# Fitting a minibinder to a DUF2846 domain-containing protein

The surface this binder covers combines a stretch of β-sheet, neighboring loops and one side of a helix. It belongs to a DUF2846 domain-containing protein from unclassified Betaproteobacteria, and the 66-residue minibinder meets it with two helices joined by a loop.

Target: MWRAFIAITALAIAGCAQIPPSAEEIEAKKMEAVPGKAVVYIVQNPLGSYSAGLAFDDSTQITTYPGTFYRWVTAPGTRTIRSAEGNLNASVRLQVEAGKIYFVQHWVTGIRGSTTDSRLSRVDEKTGRQLVASGTLCCGSR

Starting design: SQEEEDFQEDMQLLIEMYKIVKEYEAAGLDPELIALYKADFEKYKKRLIEHSGREEEIEKRLKELQ

This is the structural model for those sequences.
Amino acid sequence: MWRAFIAITALAIAGCAQIPPSAEEIEAKKMEAVPGKAVVYIVQNPLGSYSAGLAFDDSTQITTYPGTFYRWVTAPGTRTIRSAEGNLNASVRLQVEAGKIYFVQHWVTGIRGSTTDSRLSRVDEKTGRQLVASGTLCCGSR
Amino acid sequence: SQEEEDFQEDMQLLIEMYKIVKEYEAAGLDPELIALYKADFEKYKKRLIEHSGREEEIEKRLKELQ
């Protein structure tokens, strides 16, 4: 009896999506409220290659990147988020309540050889949750 | 060349913008937000056409995605 060896075909799976999220990102993506606090998600559009600065209540600053989100846990009351990049003065003012979750889109555009442009606007919960789910936790894990 | 590499990078970004808009439409996201994405895609496409002069190639590549 002759046994033919069947050639083993190596399946090359283009698995670039195999970078695992951090534990902090997994937790943030649960999108859960924090008792006594407001949670504000800021999601930067996935378009372009430009980082963008954000200022919270005109003091704390972070840098975000295309396709990333930031989870801001803050006190109830009036909160202000301002774009801190380029020639732009985009801002949004929120009235936030304890135990509630809010979603803001940071829309940042720019192409090779142009000035960065930005907008900040609150989005509804359905849209916000989908944008966060598609994003990556910003600025390295905290 | 540097010009060709730059075009391919910019074209790849434009393709990604198109795919994102289609994904968000299919997901039923906020129509006003989708309109902003579409406007930004059209602005970027026009800018790429003007800078490269390769309108027929760009339109052909985008039609192939449909």
């Amino acid at each position: 009896m002759w046994r033919a060896f069947i050639a083993i075909t190596a399946l090359a799976i283009a698995g670039c999506a195999q970078i695992p999220p951090s534990a902090e990102e997994i937790e943030a993506k649960k999108m859960e409220a924090v008792p006594g606090k407001a949670v504000v998600y800021i999601v930067q559009n996935p378009l372009g290659s430009y980082s963008a600065g954000l200022a919270f209540d005109d003091s704390t600053q972070i840098t975000t990147y295309p396709g990333t989100f930031y989870r801001w846990v803050t006190a109830p009351g009036t909160r202000t988020i301002r774009s801190a990049e380029g020639n732009l003065n985009a801002s949004v003012r929120l009235q936030v309540e304890a135990g509630k979750i809010y979603f803001v889109q940071h829309w940042v555009t720019g192409i090779r050889g142009s000035t960065t442009d930005s907008r900040l606007s609150r989005v509804d919960e359905k849209t916000g949750r989908q944008l966060v789910a598609s994003g990556t936790l910003c600025c390295g894990s905290r | 060349s540097q010009e060709e590499e730059d075009f391919q990078e910019d074209m790849q970004l434009l393709i990604e913008m198109y795919k994102i808009v289609k994904e968000y439409e299919a997901a039923g996201l906020d129509p006003e937000l989708i309109a902003l994405y579409k406007a930004d895609f059209e602005k970027y496409k026009k800018r790429l056409i003007e800078h490269s002069g390769r309108e027929e190639e760009i339109e052909k590549r985008l039609k192939e995605l449909q």

All structures and effects on binding here are computed from a model's assessment of the interface, not measured. Each trial mutates the current lead, initially the starting design.

## Trial 1

Binder E9 forms a salt bridge with target R112, L29 rests on target T127, and R47 grazes target I111 and S114. What does E9W/L29T/R47M do?

Result: Predicted binding is reduced, and the model cannot place the binder reliably. Losing the salt bridge may contribute, but the three effects cannot be separated.

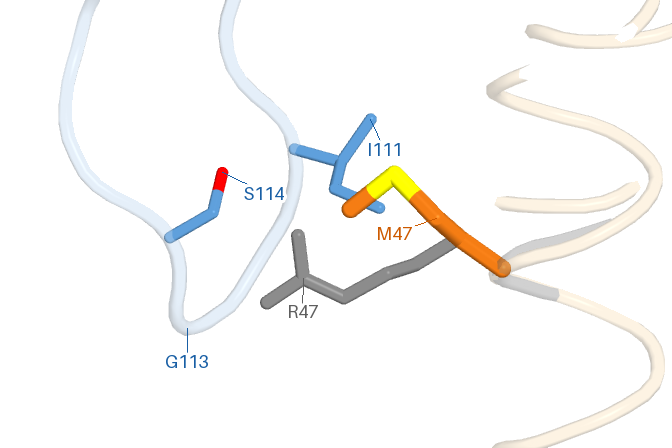
R47M is shown near target I111 and S114, with the old side chain gray, the new one orange and target residues blue. Throughout, dashed lines are the polar contacts of just the one model drawn; the description keeps to bonds found in a majority of the models.

## Trial 2

Binder L33 brushes target Q105, V123 and T127, while D40 lies against target W107. How does L33Q/D40F fare?

Result: The modelled interaction gets weaker, with no dependable pose. Phenylalanine may be too bulky here, or glutamine too polar.

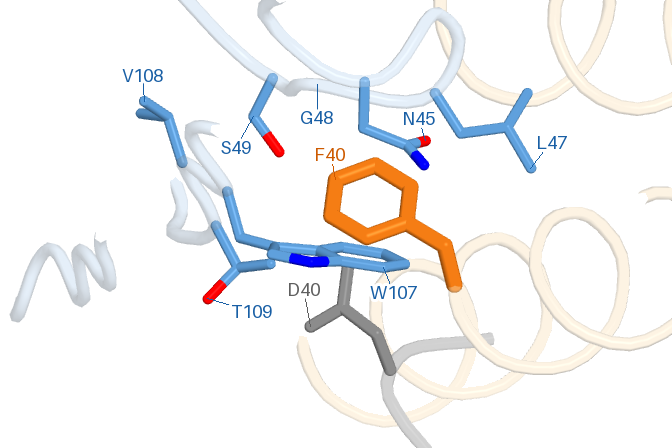
D40F is shown with target L47, W107 and T109.

## Trial 3

Binder loop residue L29 leans on target T127. What happens when L29A shortens it?

Result: Predicted binding is essentially unchanged, and the current lead stays. Alanine makes no lasting contact and the binder shifts. Gains, including L33 against target T127, may offset losses such as D6's salt bridge to target R112.

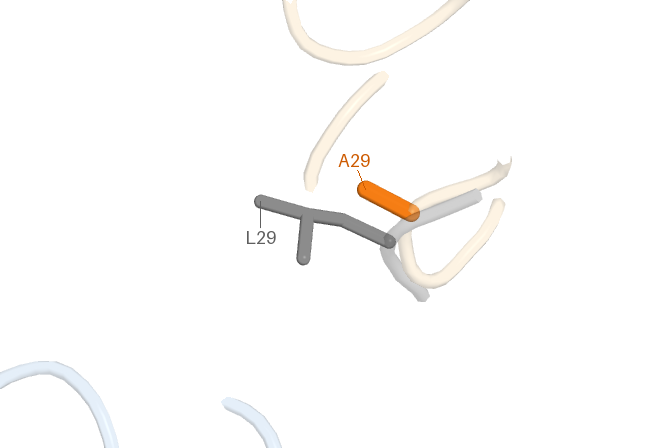
L29A is shown with no target residue close enough to draw.

## Trial 4

Binder M17 touches target L47, Y24 touches target L131, and the G28 backbone hydrogen-bonds to target K126. What follows from M17K/Y24W/G28A?

Result: Predicted affinity falls, and the placement is uncertain. Putting a charge beside nonpolar target L47 is one possible cause.

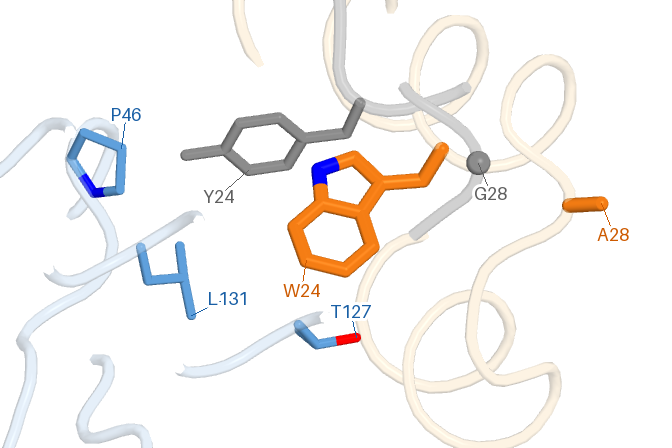
Y24W/G28A is shown with target P46, T127 and L131.

## Trial 5

Binder Y37 hydrogen-bonds to target Q105, and both Y37 and D40 contact target W107. How does the more hydrophobic Y37I/D40L compare?

Result: It comes out behind in the prediction, without a trustworthy pose. This patch may need polar partners despite its tryptophan.

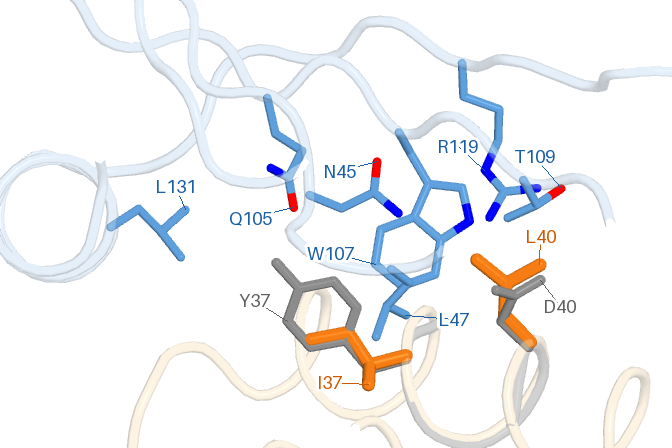
Y37I/D40L is shown with target Q105, W107 and R119.

## Trial 6

Binder Y24 meets target L131, Y37 meets target Q105 and W107, and Y44 just reaches target I111. What does Y24W/Y37T/Y44P bring?

Result: Predicted binding is weaker, and no clear pose emerges. Proline may disrupt the second helix, though its effect is not isolated.

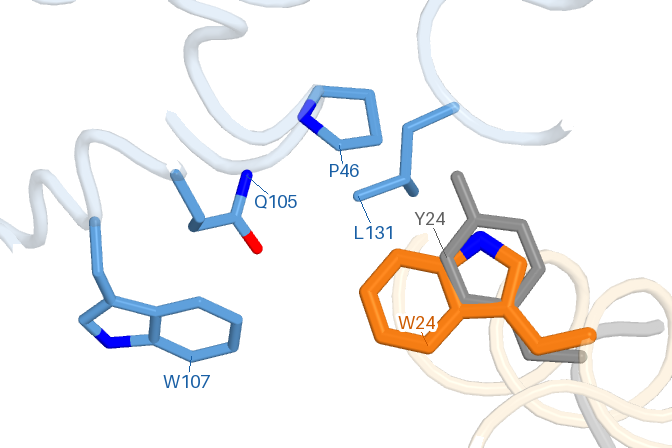
Y24W is shown with target P46, W107 and L131.

## Trial 7

Binder D40 sits against target W107. What if D40N removes the charge while keeping roughly the shape?

Result: The modelled interaction weakens, leaving the new contacts uncertain. Since little else changes, the carboxylate itself probably matters.

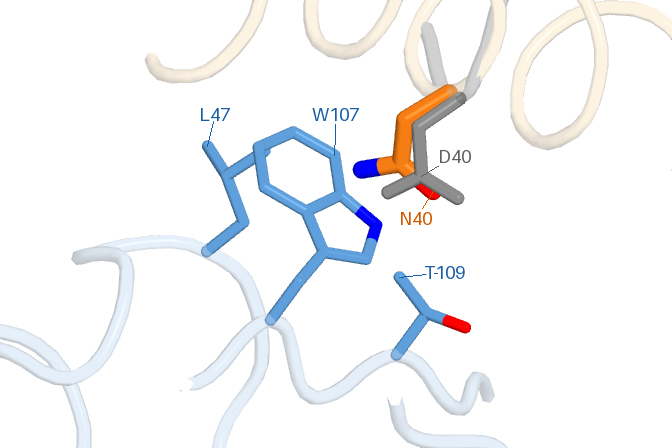
D40N is shown with target L47, W107 and T109.

## Trial 8

Binder L13 skims target G48, and I20 nestles against target P46 and L47. Where does L13K/I20Y land?

Result: Predicted binding is reduced, with no reliable placement. This nonpolar loop may accommodate lysine's charge or tyrosine's bulk poorly.

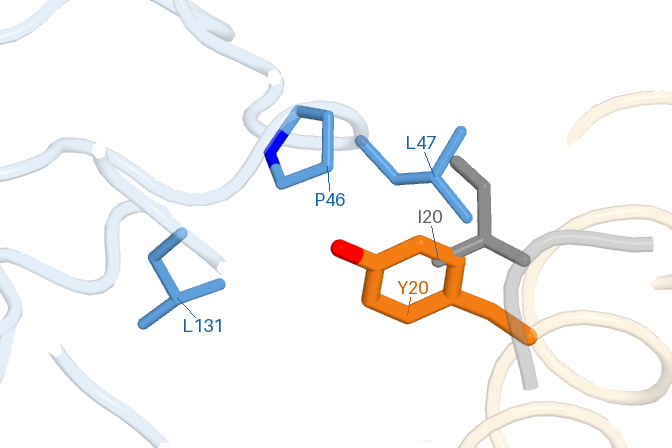
I20Y is shown with target P46, L47 and L131.

## Trial 9

Binder Y37 lies across target Q105 and W107, hydrogen-bonding to the former. What does Y37Q do?

Result: Predicted affinity rises, and this variant becomes the current lead. Q37 still contacts target W107 but lacks the hydrogen bond, so the contacts alone do not explain the gain. A slimmer polar side chain may let the helix settle better.

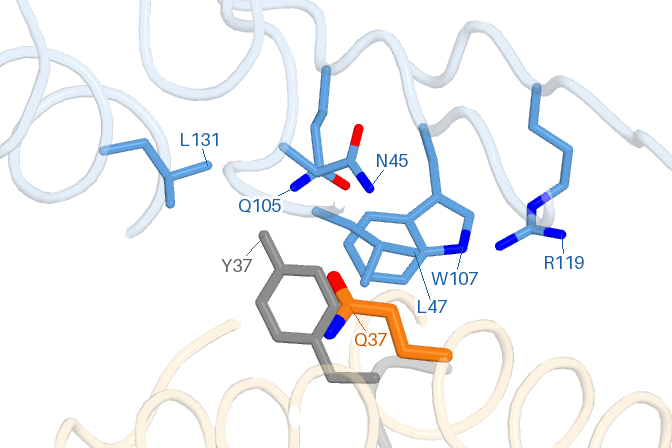
Y37Q is shown with target Q105, W107 and R119.

## Trial 10

Binder I20 now contacts target P46, L47 and W107, and L33 contacts target Q105 and V123. D40 hydrogen-bonds to target W107 and forms a salt bridge with target R119. What about I20V/L33I/D40G?

Result: Predicted binding is much weaker, and the pose is unresolved. Glycine cannot make either side-chain interaction and may loosen the helix, although the other mutations could contribute.

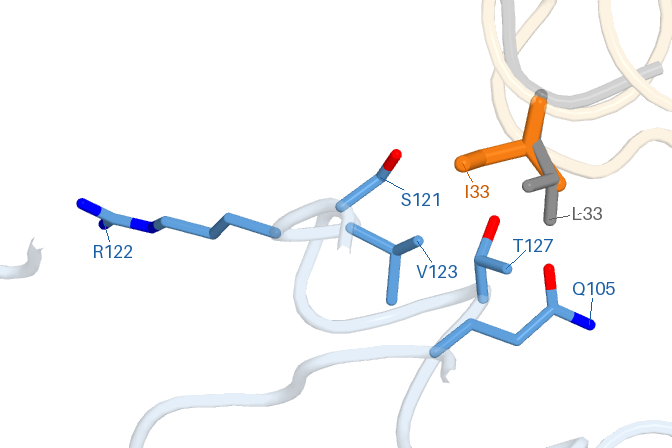
L33I is shown with target Q105, V123 and T127.

## Trial 11

Binder E16 only brushes target L47 and G48. How does E16V fare?

Result: Predicted affinity falls sharply, with no dependable pose. Such faint contacts do not explain the drop; valine's lower helix propensity is one possibility.

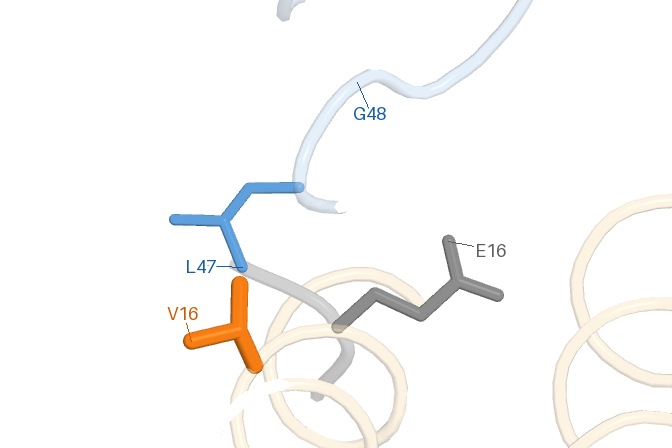
E16V is shown with target L47 and G48.

## Trial 12

Binder Y24 hydrogen-bonds to target Q105 and touches target L131, K43 pairs with target D117, and R47 has no persistent partner. What comes of Y24P/K43R/R47N?

Result: The variant comes out far behind in the prediction and cannot be placed reliably. Proline may both distort the first helix and forfeit the tyrosine's contacts, but it is not tested alone.

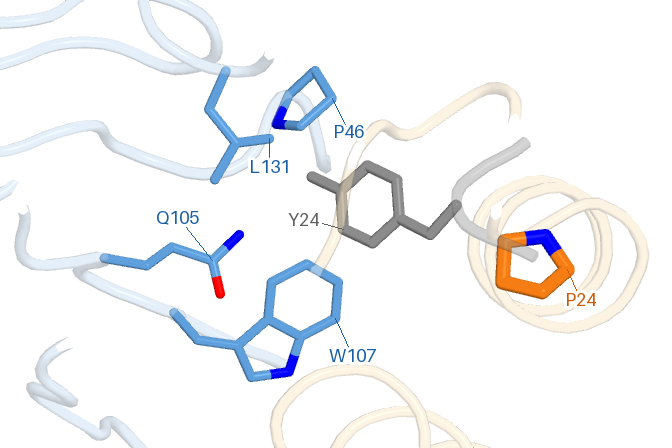
Y24P is shown with target Q105 and L131.

## Trial 13

Binder H51 holds no consistent contact with the target. What does H51Q do?

Result: Predicted binding is reduced, and the pose becomes uncertain. The contacts offer no explanation.

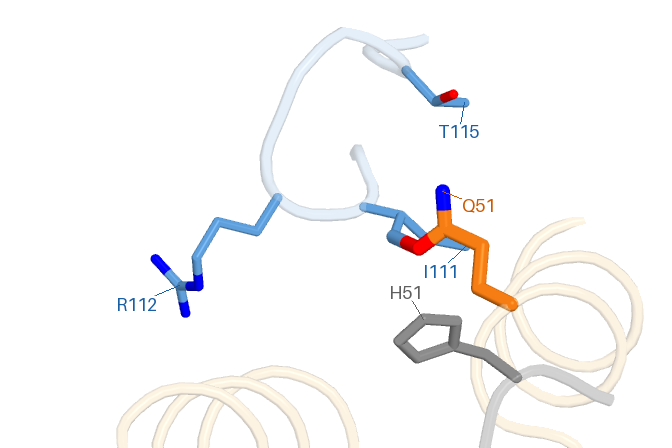
H51Q is shown with target I111, R112 and T115.

## Trial 14

Binder D10 has no stable partner, while D30 sits near the like charge of target D124 and hydrogen-bonds through its backbone to target T127. How does D10N/D30E compare?

Result: The modelled interaction gets stronger, and both mutations are carried forward. N10 contacts target I111 and R112 and hydrogen-bonds to the latter's backbone. E30 keeps the bond to target T127 and adds one to the backbone of target D124, though the like charges remain close. Asparagine's ability to donate a hydrogen bond, glutamate's longer reach, or both may help.

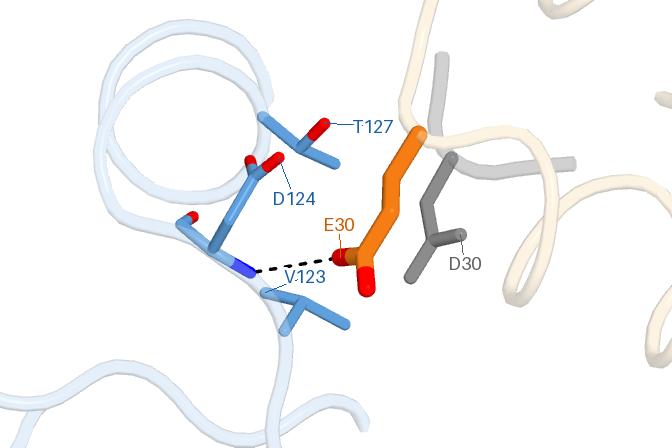
D30E is shown with target V123, D124 and T127.

## Trial 15

Binder L13 and E16 both graze target L47 and G48, and L13 also skims target G110. What happens with L13Y/E16D?

Result: Predicted binding is improved, and both join the current lead. Y13 lies against target L47, G48 and T109, hydrogen-bonding to target N45 and the backbone of target V108. D16 contacts target L47, while D40 loses its hydrogen bond to target W107. The tyrosine plausibly fills space that leucine leaves open, though the credit cannot be divided.

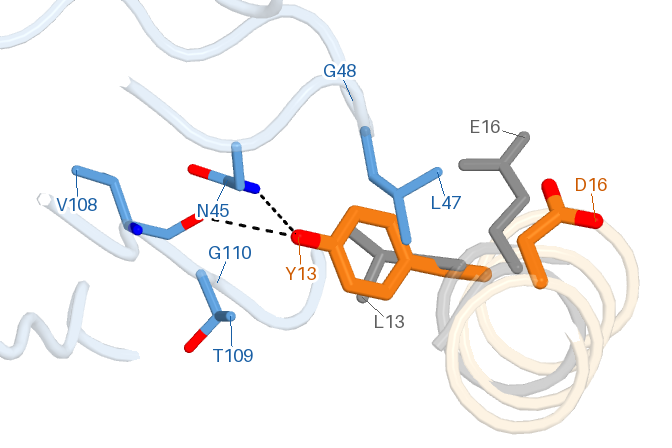
L13Y/E16D is shown with target N45, L47, G48, V108 and T109.

## Trial 16

Binder A27 just reaches target Q130, L33 rests on target V123, and D40 pairs with target R119. What does A27R/L33E/D40N bring?

Result: The modelled interaction gets much weaker, with no clear pose. Losing the salt bridge and placing a charge beside valine are both plausible costs.

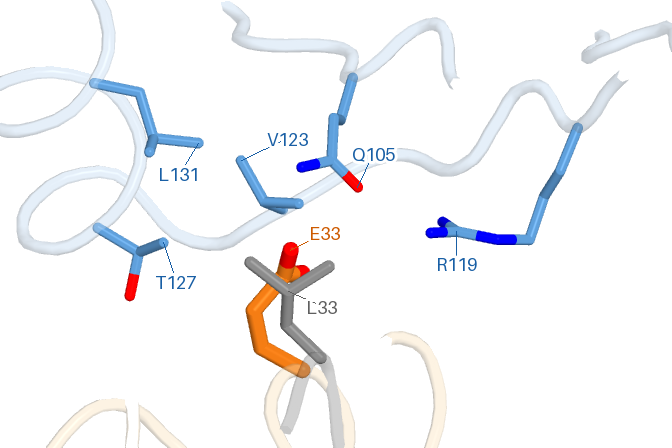
L33E is shown with target Q105, R119 and V123.

## Trial 17

Binder I20 contacts target P46, L47 and W107, V21 has no regular target partner, and H51 now touches target I111. Where does I20L/V21I/H51Q land?

Result: It comes out ahead in the prediction and becomes the current lead. L20 keeps the same partners, I21 still has none, and Q51 hydrogen-bonds to the backbone of target R112. Y13 trades its hydrogen bonds for one to the backbone of target G110. Since H51Q alone lowers predicted binding in trial 13, either its effect depends on context or the other mutations outweigh it.

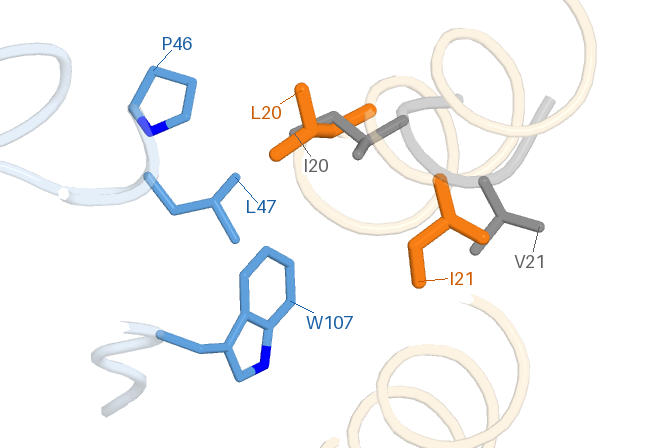
I20L/V21I is shown with target P46, L47 and W107.

## Trial 18

Binder D40 now has both a hydrogen bond to target W107 and a salt bridge to target R119. What does D40N do in this setting?

Result: Predicted affinity falls steeply, and the binder has no reliable placement. Neutral asparagine cannot form the salt bridge, which again suggests that the negative charge matters.

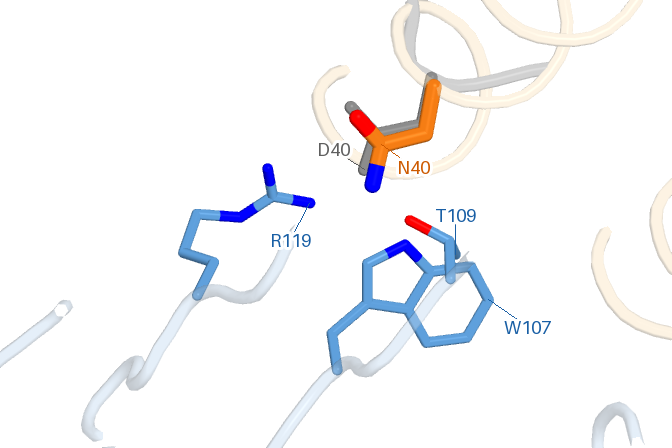
D40N is shown with target W107, T109 and R119.

## The final design

The best design comes from trial 17 and carries D10N/L13Y/E16D/I20L/V21I/D30E/Y37Q/H51Q. Its predicted binding is far stronger than the starting design's, and its interface is modelled with confidence.

Final design: SQEEEDFQENMQYLIDMYKLIKEYEAAGLEPELIALQKADFEKYKKRLIEQSGREEEIEKRLKELQ

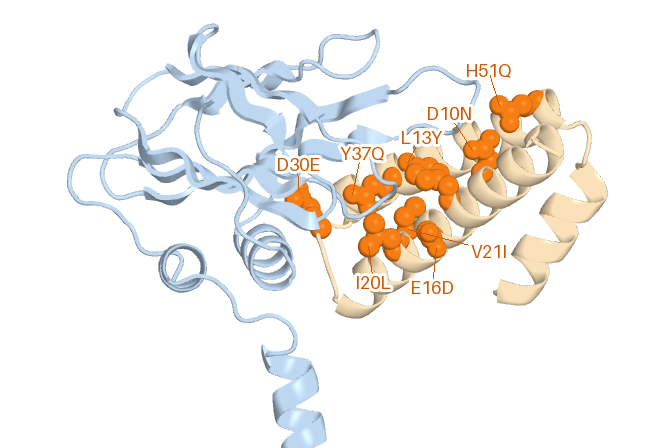
The final complex is shown with the target pale blue, the binder pale orange and mutated side chains as orange spheres.

## What this target wants

At the sheet, the predictions favor aspartate at binder position 40, engaging target W107 and R119; every variant replacing it falls behind. Beside it they favor glutamine at 37, which in the final model hydrogen-bonds to target Q105 and touches target W107.

Nonpolar binder M17 and L20 cover target L47, while Y24, L29 and L33 cover target L131 and V123. Along target T109 to R112, the favored design uses aromatic Y13 and Y44 and the amides N10 and Q51, all hydrogen-bonding to target backbone. Complementary charges complete the interface: binder D6 and E9 pair with target R112, and binder K43 and R47 with target D117.

The predictions argue against neutralizing binder position 40 or putting valine at 16. Less certainly, because these mutations come in combinations, they also disfavor prolines within the helices and charges at binder positions 13, 17 and 33.